Substitutions in a minibinder against a halobacterial ABM domain protein

The target was an ABM domain-containing protein from Halobacteria, possibly a single domain of the full protein. Its sequence: MADVVLLKQRVEPGKTDQLREWMAELRSRRDEAVETLQHEGLYTEASFVESRADGTFLLTFLEAEDIDRAFEAYESSTHELDREHREVLDEVLADVQPERNIEVLAEVQPERNIELLYQVTNPERP

The site combined a largely hydrophobic patch of strands with neighboring loops that offered backbone groups and charged side chains. The binder had 63 residues and met the site mainly through its second and third helices. Its starting sequence: SNKDIKRLRKLLKQLLKEKDKEVQLQIFLVQFSIIAKIDQSHPDVQEIKRELRDWFIDFADKQ

Predicted starting complex, target first:
Amino acid sequence: MADVVLLKQRVEPGKTDQLREWMAELRSRRDEAVETLQHEGLYTEASFVESRADGTFLLTFLEAEDIDRAFEAYESSTHELDREHREVLDEVLADVQPERNIEVLAEVQPERNIELLYQVTNPERP
Amino acid sequence: SNKDIKRLRKLLKQLLKEKDKEVQLQIFLVQFSIIAKIDQSHPDVQEIKRELRDWFIDFADKQ
């Protein structure tokens, strides 16, 4: 049975535009993104930016049959897109290590701004 | 807990009625914050996760 997880990582101050540029690059390289998604065993990946008074955060929604295996495949991937992705995130994120069980919100906050930056779905998803 | 599951179902109902996409995303993410804290093996939790995943895929396809 597939599972889903939400990850949250703080964006370094001043790096949000660089993150947005990278996500636009991912959208323009969709065929490569699908290849890496399939290699990693992911069914769905989506990235959001959340702007709050206490900082800016990259939120990542992942669906996979085995989340641990997907992380291992991504970290060991030699695909150029995955290497570039890791390099960008190392530069723009204050904490590169993703936390799977992240408390995002206790409740809806109307002044909070969340934007979907990137989404890809595995065409072979069951 | 039954309270958490009831809250999740209320939020799912609210999500399906909401028209503002930024508010929709907030509701969606709040639900995963609650799910992260409860028993993942509970069949109601798994059902709700599936409904949220299906909602999100449809939402993302419309963007």

All structures and outcomes here were computed, so each gain or loss reflects a modelled interface and no laboratory measurement. Each mutant was made from the incumbent, the best binder so far, and compared with it. Only a predicted gain replaced the incumbent.

S33A, in helix 2, made no appreciable predicted difference. The serine had rested against target V104 and hydrogen bonded to its backbone, whereas alanine only grazed target L6 and I102. That hydrogen bond appeared dispensable.

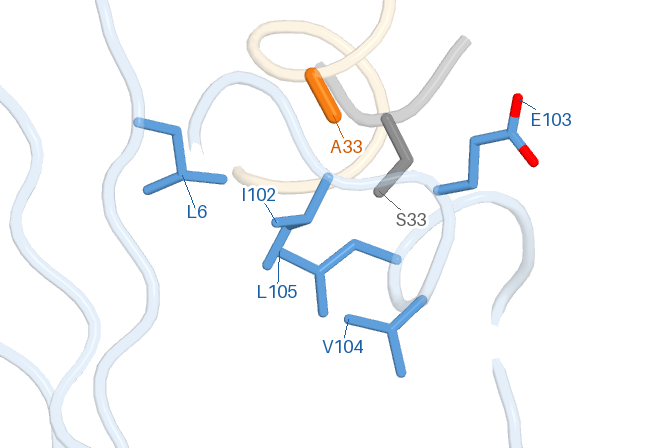
S33A with target L6, I102 and V104, showing the old side chain in gray, the new one in orange and target residues in blue. Here and below, any dashes link polar atoms that lie close in one sampled model; some don't hold up in repeat predictions, and the text doesn't count them.

R53A, in helix 3, gave a large predicted gain and became the incumbent. Arginine had formed a salt bridge with target E63 but also sat close to the positive target R125. Alanine still touched target E63, and binder D54 now paired with target R125. Relief of charge repulsion plausibly outweighed the lost bridge, along with the lost links from binder R7 and K37 to target A106 and E103.

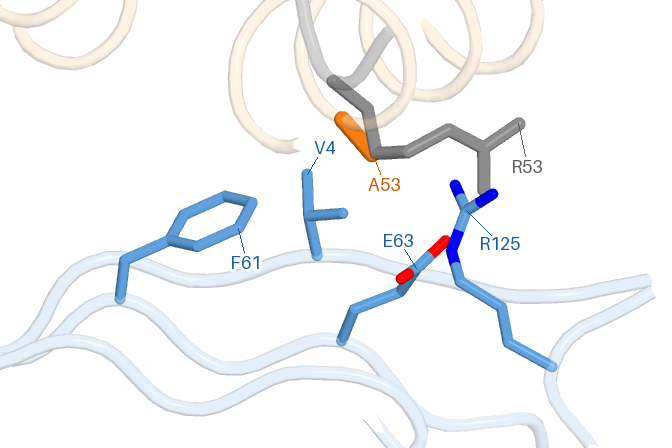
R53A with target V4, F61, E63 and R125.

A36M, in helix 2, produced a predicted loss. Methionine lay against target N101 just as alanine had, and binder R7, L29 and K37 picked up contacts elsewhere. The contacts did not explain the loss.

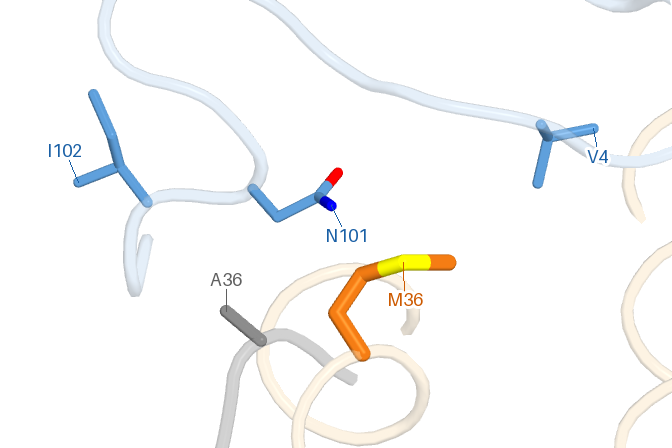
A36M beside target V4, N101 and I102.

A predicted loss also followed A60S, near the end of helix 3. Serine kept alanine's contact with target Q119 and added a hydrogen bond to it. That bond may not have repaid the cost of stripping water from a hydroxyl, or serine's weaker preference for a helix.

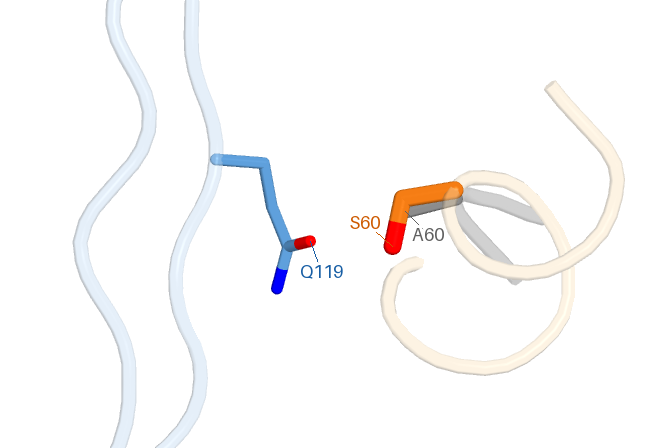
A60S beside target Q119.

K49I, in helix 3, left the prediction about level. Isoleucine stayed against target V4 but gave up the lysine's salt bridge to target D3. Shifts elsewhere, including a hydrogen bond from binder Q40 to the backbone of target V4, may have compensated.

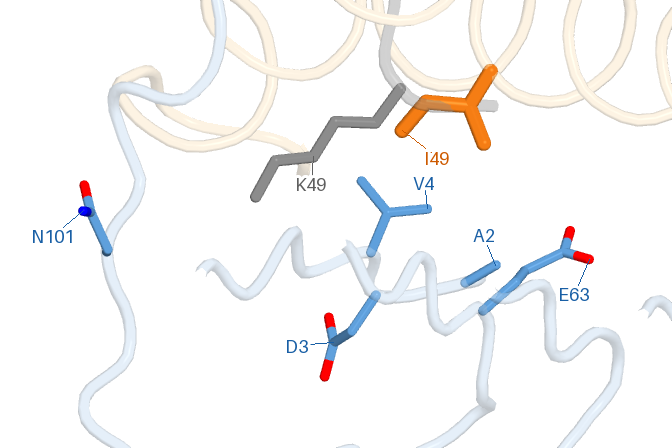
K49I with target A2, D3 and V4.

F56P caused a large predicted loss. From helix 3, the phenylalanine had covered target T44, A46, F48, F61, L116 and Q119, and the mutant could not be placed reliably on the target. Proline removed the ring and lacks the backbone NH that a helix needs, so both packing and helix shape probably suffered.

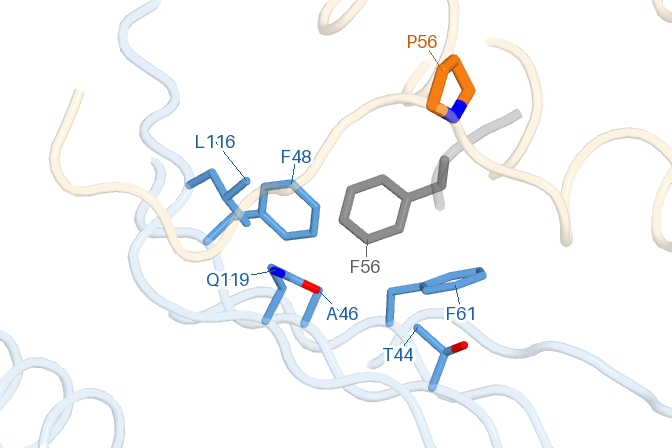
F56P laid onto the earlier design's pose, with target A46, F48, F61 and L116.

R50P, earlier in the same helix, was predicted to be neutral. Arginine had only brushed target M1, and proline lightly met target R125, while other contacts came and went. Proline was thus tolerated at a position that then contributed little to the interface.

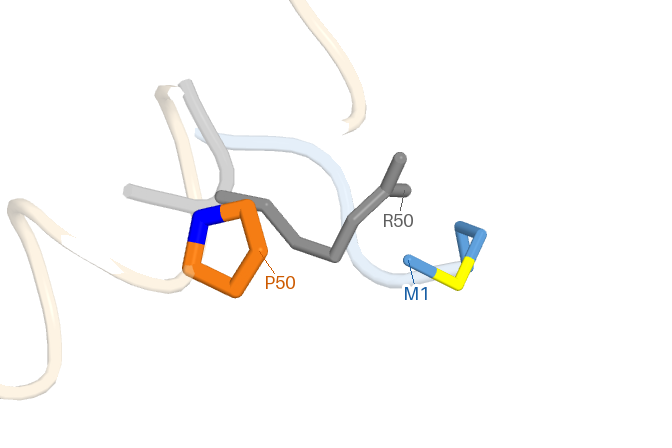
R50P near target M1.

Q26R, in helix 2, brought a predicted gain and was carried forward. Glutamine had lain against target L105 and V108 and hydrogen bonded to the backbone of target Q109. Arginine lost those contacts and sat near the like charge of target R112, so the contacts offered no reason for the gain.

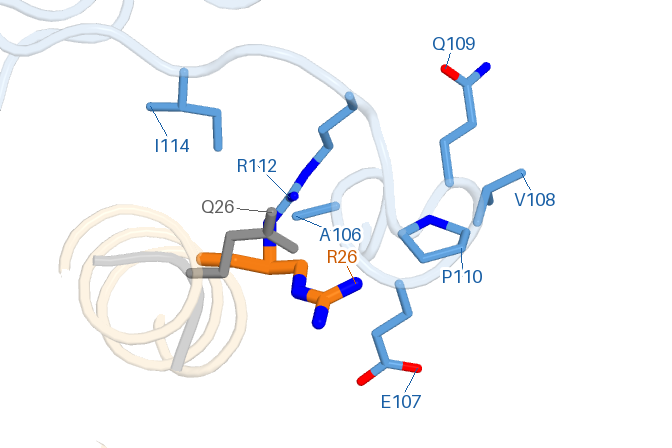
Q26R with target V108, Q109 and R112.

R26Q/F32V yielded a further predicted gain and took over as incumbent. The restored glutamine met target L105, V108, R112 and I114 and bonded to the backbone of target Q109 and R112. Also in helix 2, valine kept the phenylalanine's contacts with target L6 and F61 but not V4. This mutant differed from the earlier R53A incumbent only by F32V, which therefore accounted for the advance over that design. The smaller side chain may have let helix 3 settle differently, since binder K49 and R50 now bonded to the backbone of target A2 and P126, respectively.

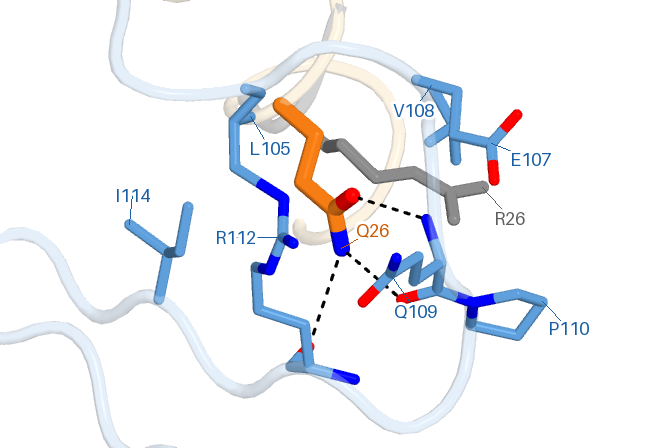
R26Q with target L105, V108, Q109, R112 and I114.

With V30I, in helix 2, the prediction hardly moved. Isoleucine retained valine's contact with target L105 and reached target E107 and V108 as well, but covering more of this loop brought no evident benefit.

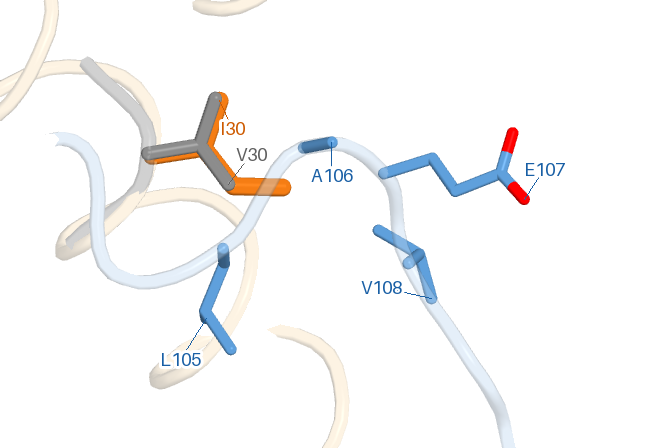
V30I against target L105, E107 and V108.

S33T/F56Y led to a large predicted loss. Threonine pressed against target L6, N101, I102 and E103, where serine had made only glancing contacts. Tyrosine kept the phenylalanine's partners except target L116, and binder Q26 lost its bond to target Q109. A hydroxyl on the hydrophobic patch or a branched residue crowding the loop could have been responsible, but neither substitution was tested alone.

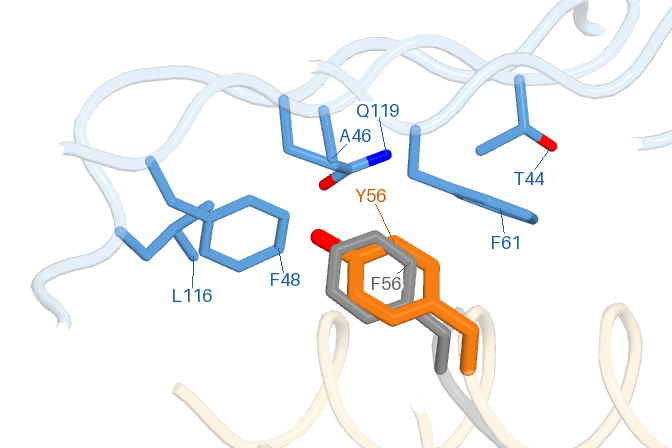
F56Y with target F48, F61, L116 and Q119.

R7T, in helix 1, had no clear predicted effect. Arginine had only skimmed target A106 in the incumbent, and threonine found no stable partner, consistent with a peripheral position.

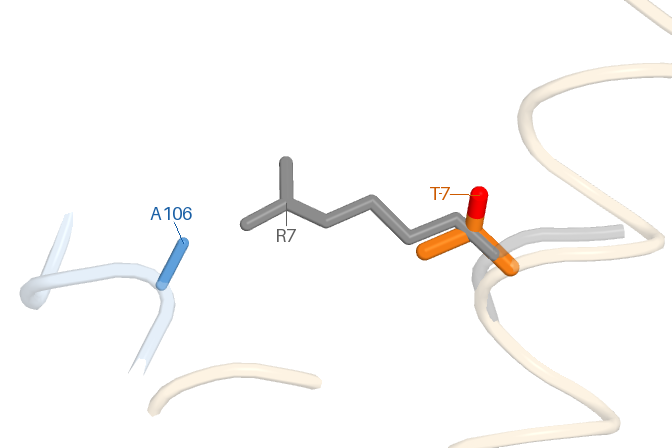
R7T near target A106.

For V30E/I57L, the predicted loss was large. Glutamate traded valine's packing against target L105 for faint contact with target L105 and A106. In helix 3, leucine kept isoleucine's contacts with target T121 and R125. A charge beside a hydrophobic loop residue, near the acidic target E107, seemed the likelier cause, although the paired change left that unproven.

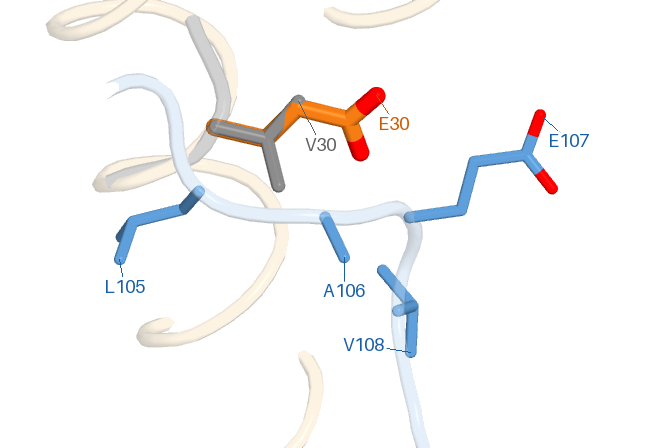
V30E against target L105, A106 and E107.

S33R/F56I came out about even with the incumbent. Unlike the loosely placed serine, arginine lay along target I102 and E103 and bonded to the backbone of the former. Isoleucine narrowed the phenylalanine's footprint to target F48 and F61, while binder F28 also reached target F48. The substitutions may each have been harmless or may have offset one another.

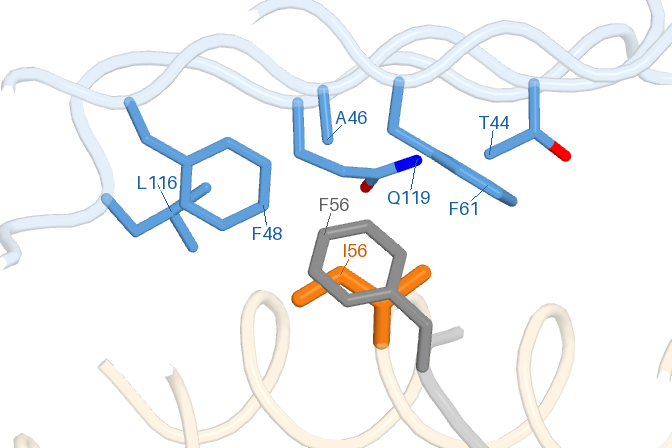
F56I with target T44, A46, F48 and F61.

I27W, in helix 2, produced neither a predicted gain nor a loss. Tryptophan rested on target V108, which isoleucine had scarcely reached, but extra bulk against this loop again appeared to add little.

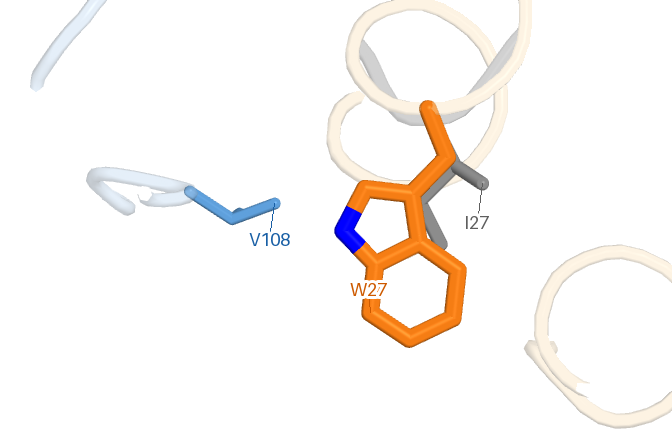
I27W beside target V108.

K49L was likewise neutral in the prediction. Leucine kept the contact with target V4 and replaced lysine's hydrogen bond to the backbone of target A2 with simple packing. Together with K49I, this suggested that an aliphatic side chain sufficed here.

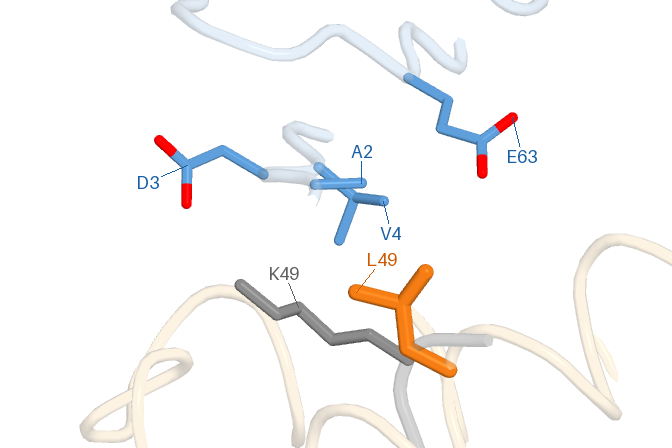
K49L with target A2, D3 and V4.

E22N/F56L gave a predicted gain and became the incumbent. Early in helix 2, glutamate had made only marginal contact with target R112, N113 and I114. Asparagine lay against target N113 and hydrogen bonded to the backbone on either side, a role suited to an amide that can both donate and accept. Leucine kept only target F48 and F61 from the ring's partners, while binder L25, F28 and V30 gained contacts with target E115, F48 and E107, respectively. Neither substitution could be credited separately.

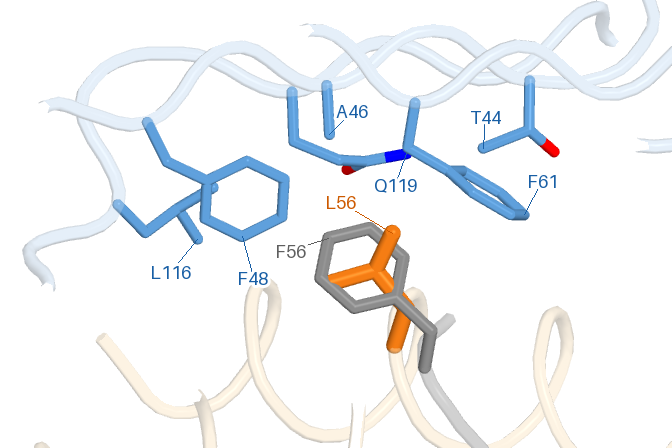
F56L with target F48, F61, L116 and Q119.

A36M, repeated on this incumbent, left the prediction essentially unchanged. Alanine had barely reached target V4, whereas methionine spread across target V4, V5, L6 and N101. The earlier loss did not recur, so the cost apparently depended on the surrounding design.

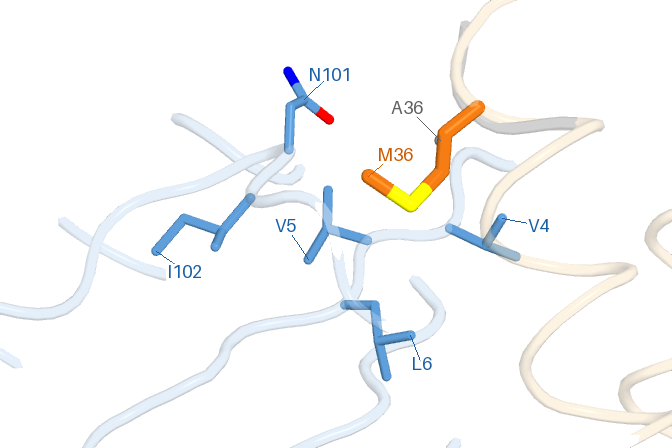
A36M with target V4, V5, L6 and N101.

Q40R, in the loop between helices 2 and 3, registered no real predicted change. Glutamine had lacked a steady partner, while arginine touched target M1, formed a salt bridge with target D3 and bonded to the backbone of target E65. Restraining a flexible, well-hydrated side chain may have cost as much as those contacts returned.

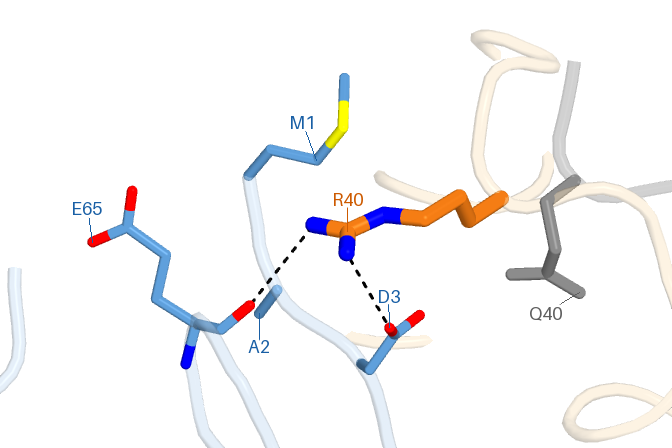
Q40R with target M1, D3 and E65.

The best design overall carried E22N/F32V/R53A/F56L and showed a large predicted gain over the start, with a confidently modelled interface. Its sequence: SNKDIKRLRKLLKQLLKEKDKNVQLQIFLVQVSIIAKIDQSHPDVQEIKRELADWLIDFADKQ

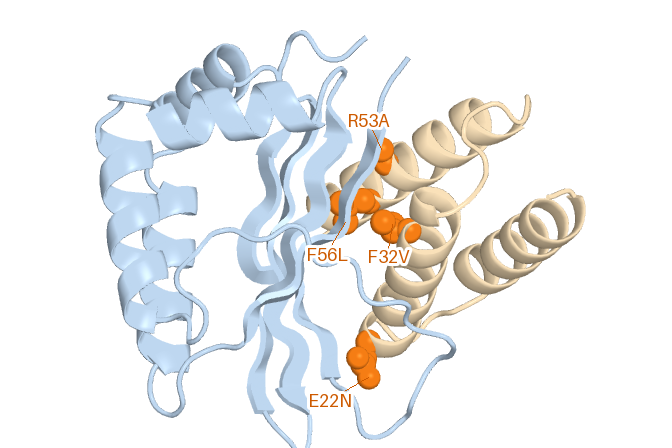
The whole final complex, with the target pale blue, the binder pale orange and side chains that differ from the start as orange spheres.

The predictions favored a hydrophobic binder face, with L25, F28, L29, V32 and L56 covering target L6, F48, F61, I114 and L116. Valine was preferable to phenylalanine at binder position 32, and position 56 accommodated phenylalanine or, in paired substitutions, leucine or isoleucine. Around that face, the best design used the amides of binder N22 and Q26 to bond to the target backbone at Q109, R112 and I114, and kept small nonpolar residues at binder positions 30 and 60. Near target R125, the predictions favored alanine at binder position 53, with binder D54 supplying the opposite charge.

They disfavored arginine at binder position 53, proline at 56 and serine at 60, as well as the pairs S33T/F56Y and V30E/I57L. Larger side chains at binder positions 27, 30, 36 and 40 could add contacts, but none brought a predicted gain.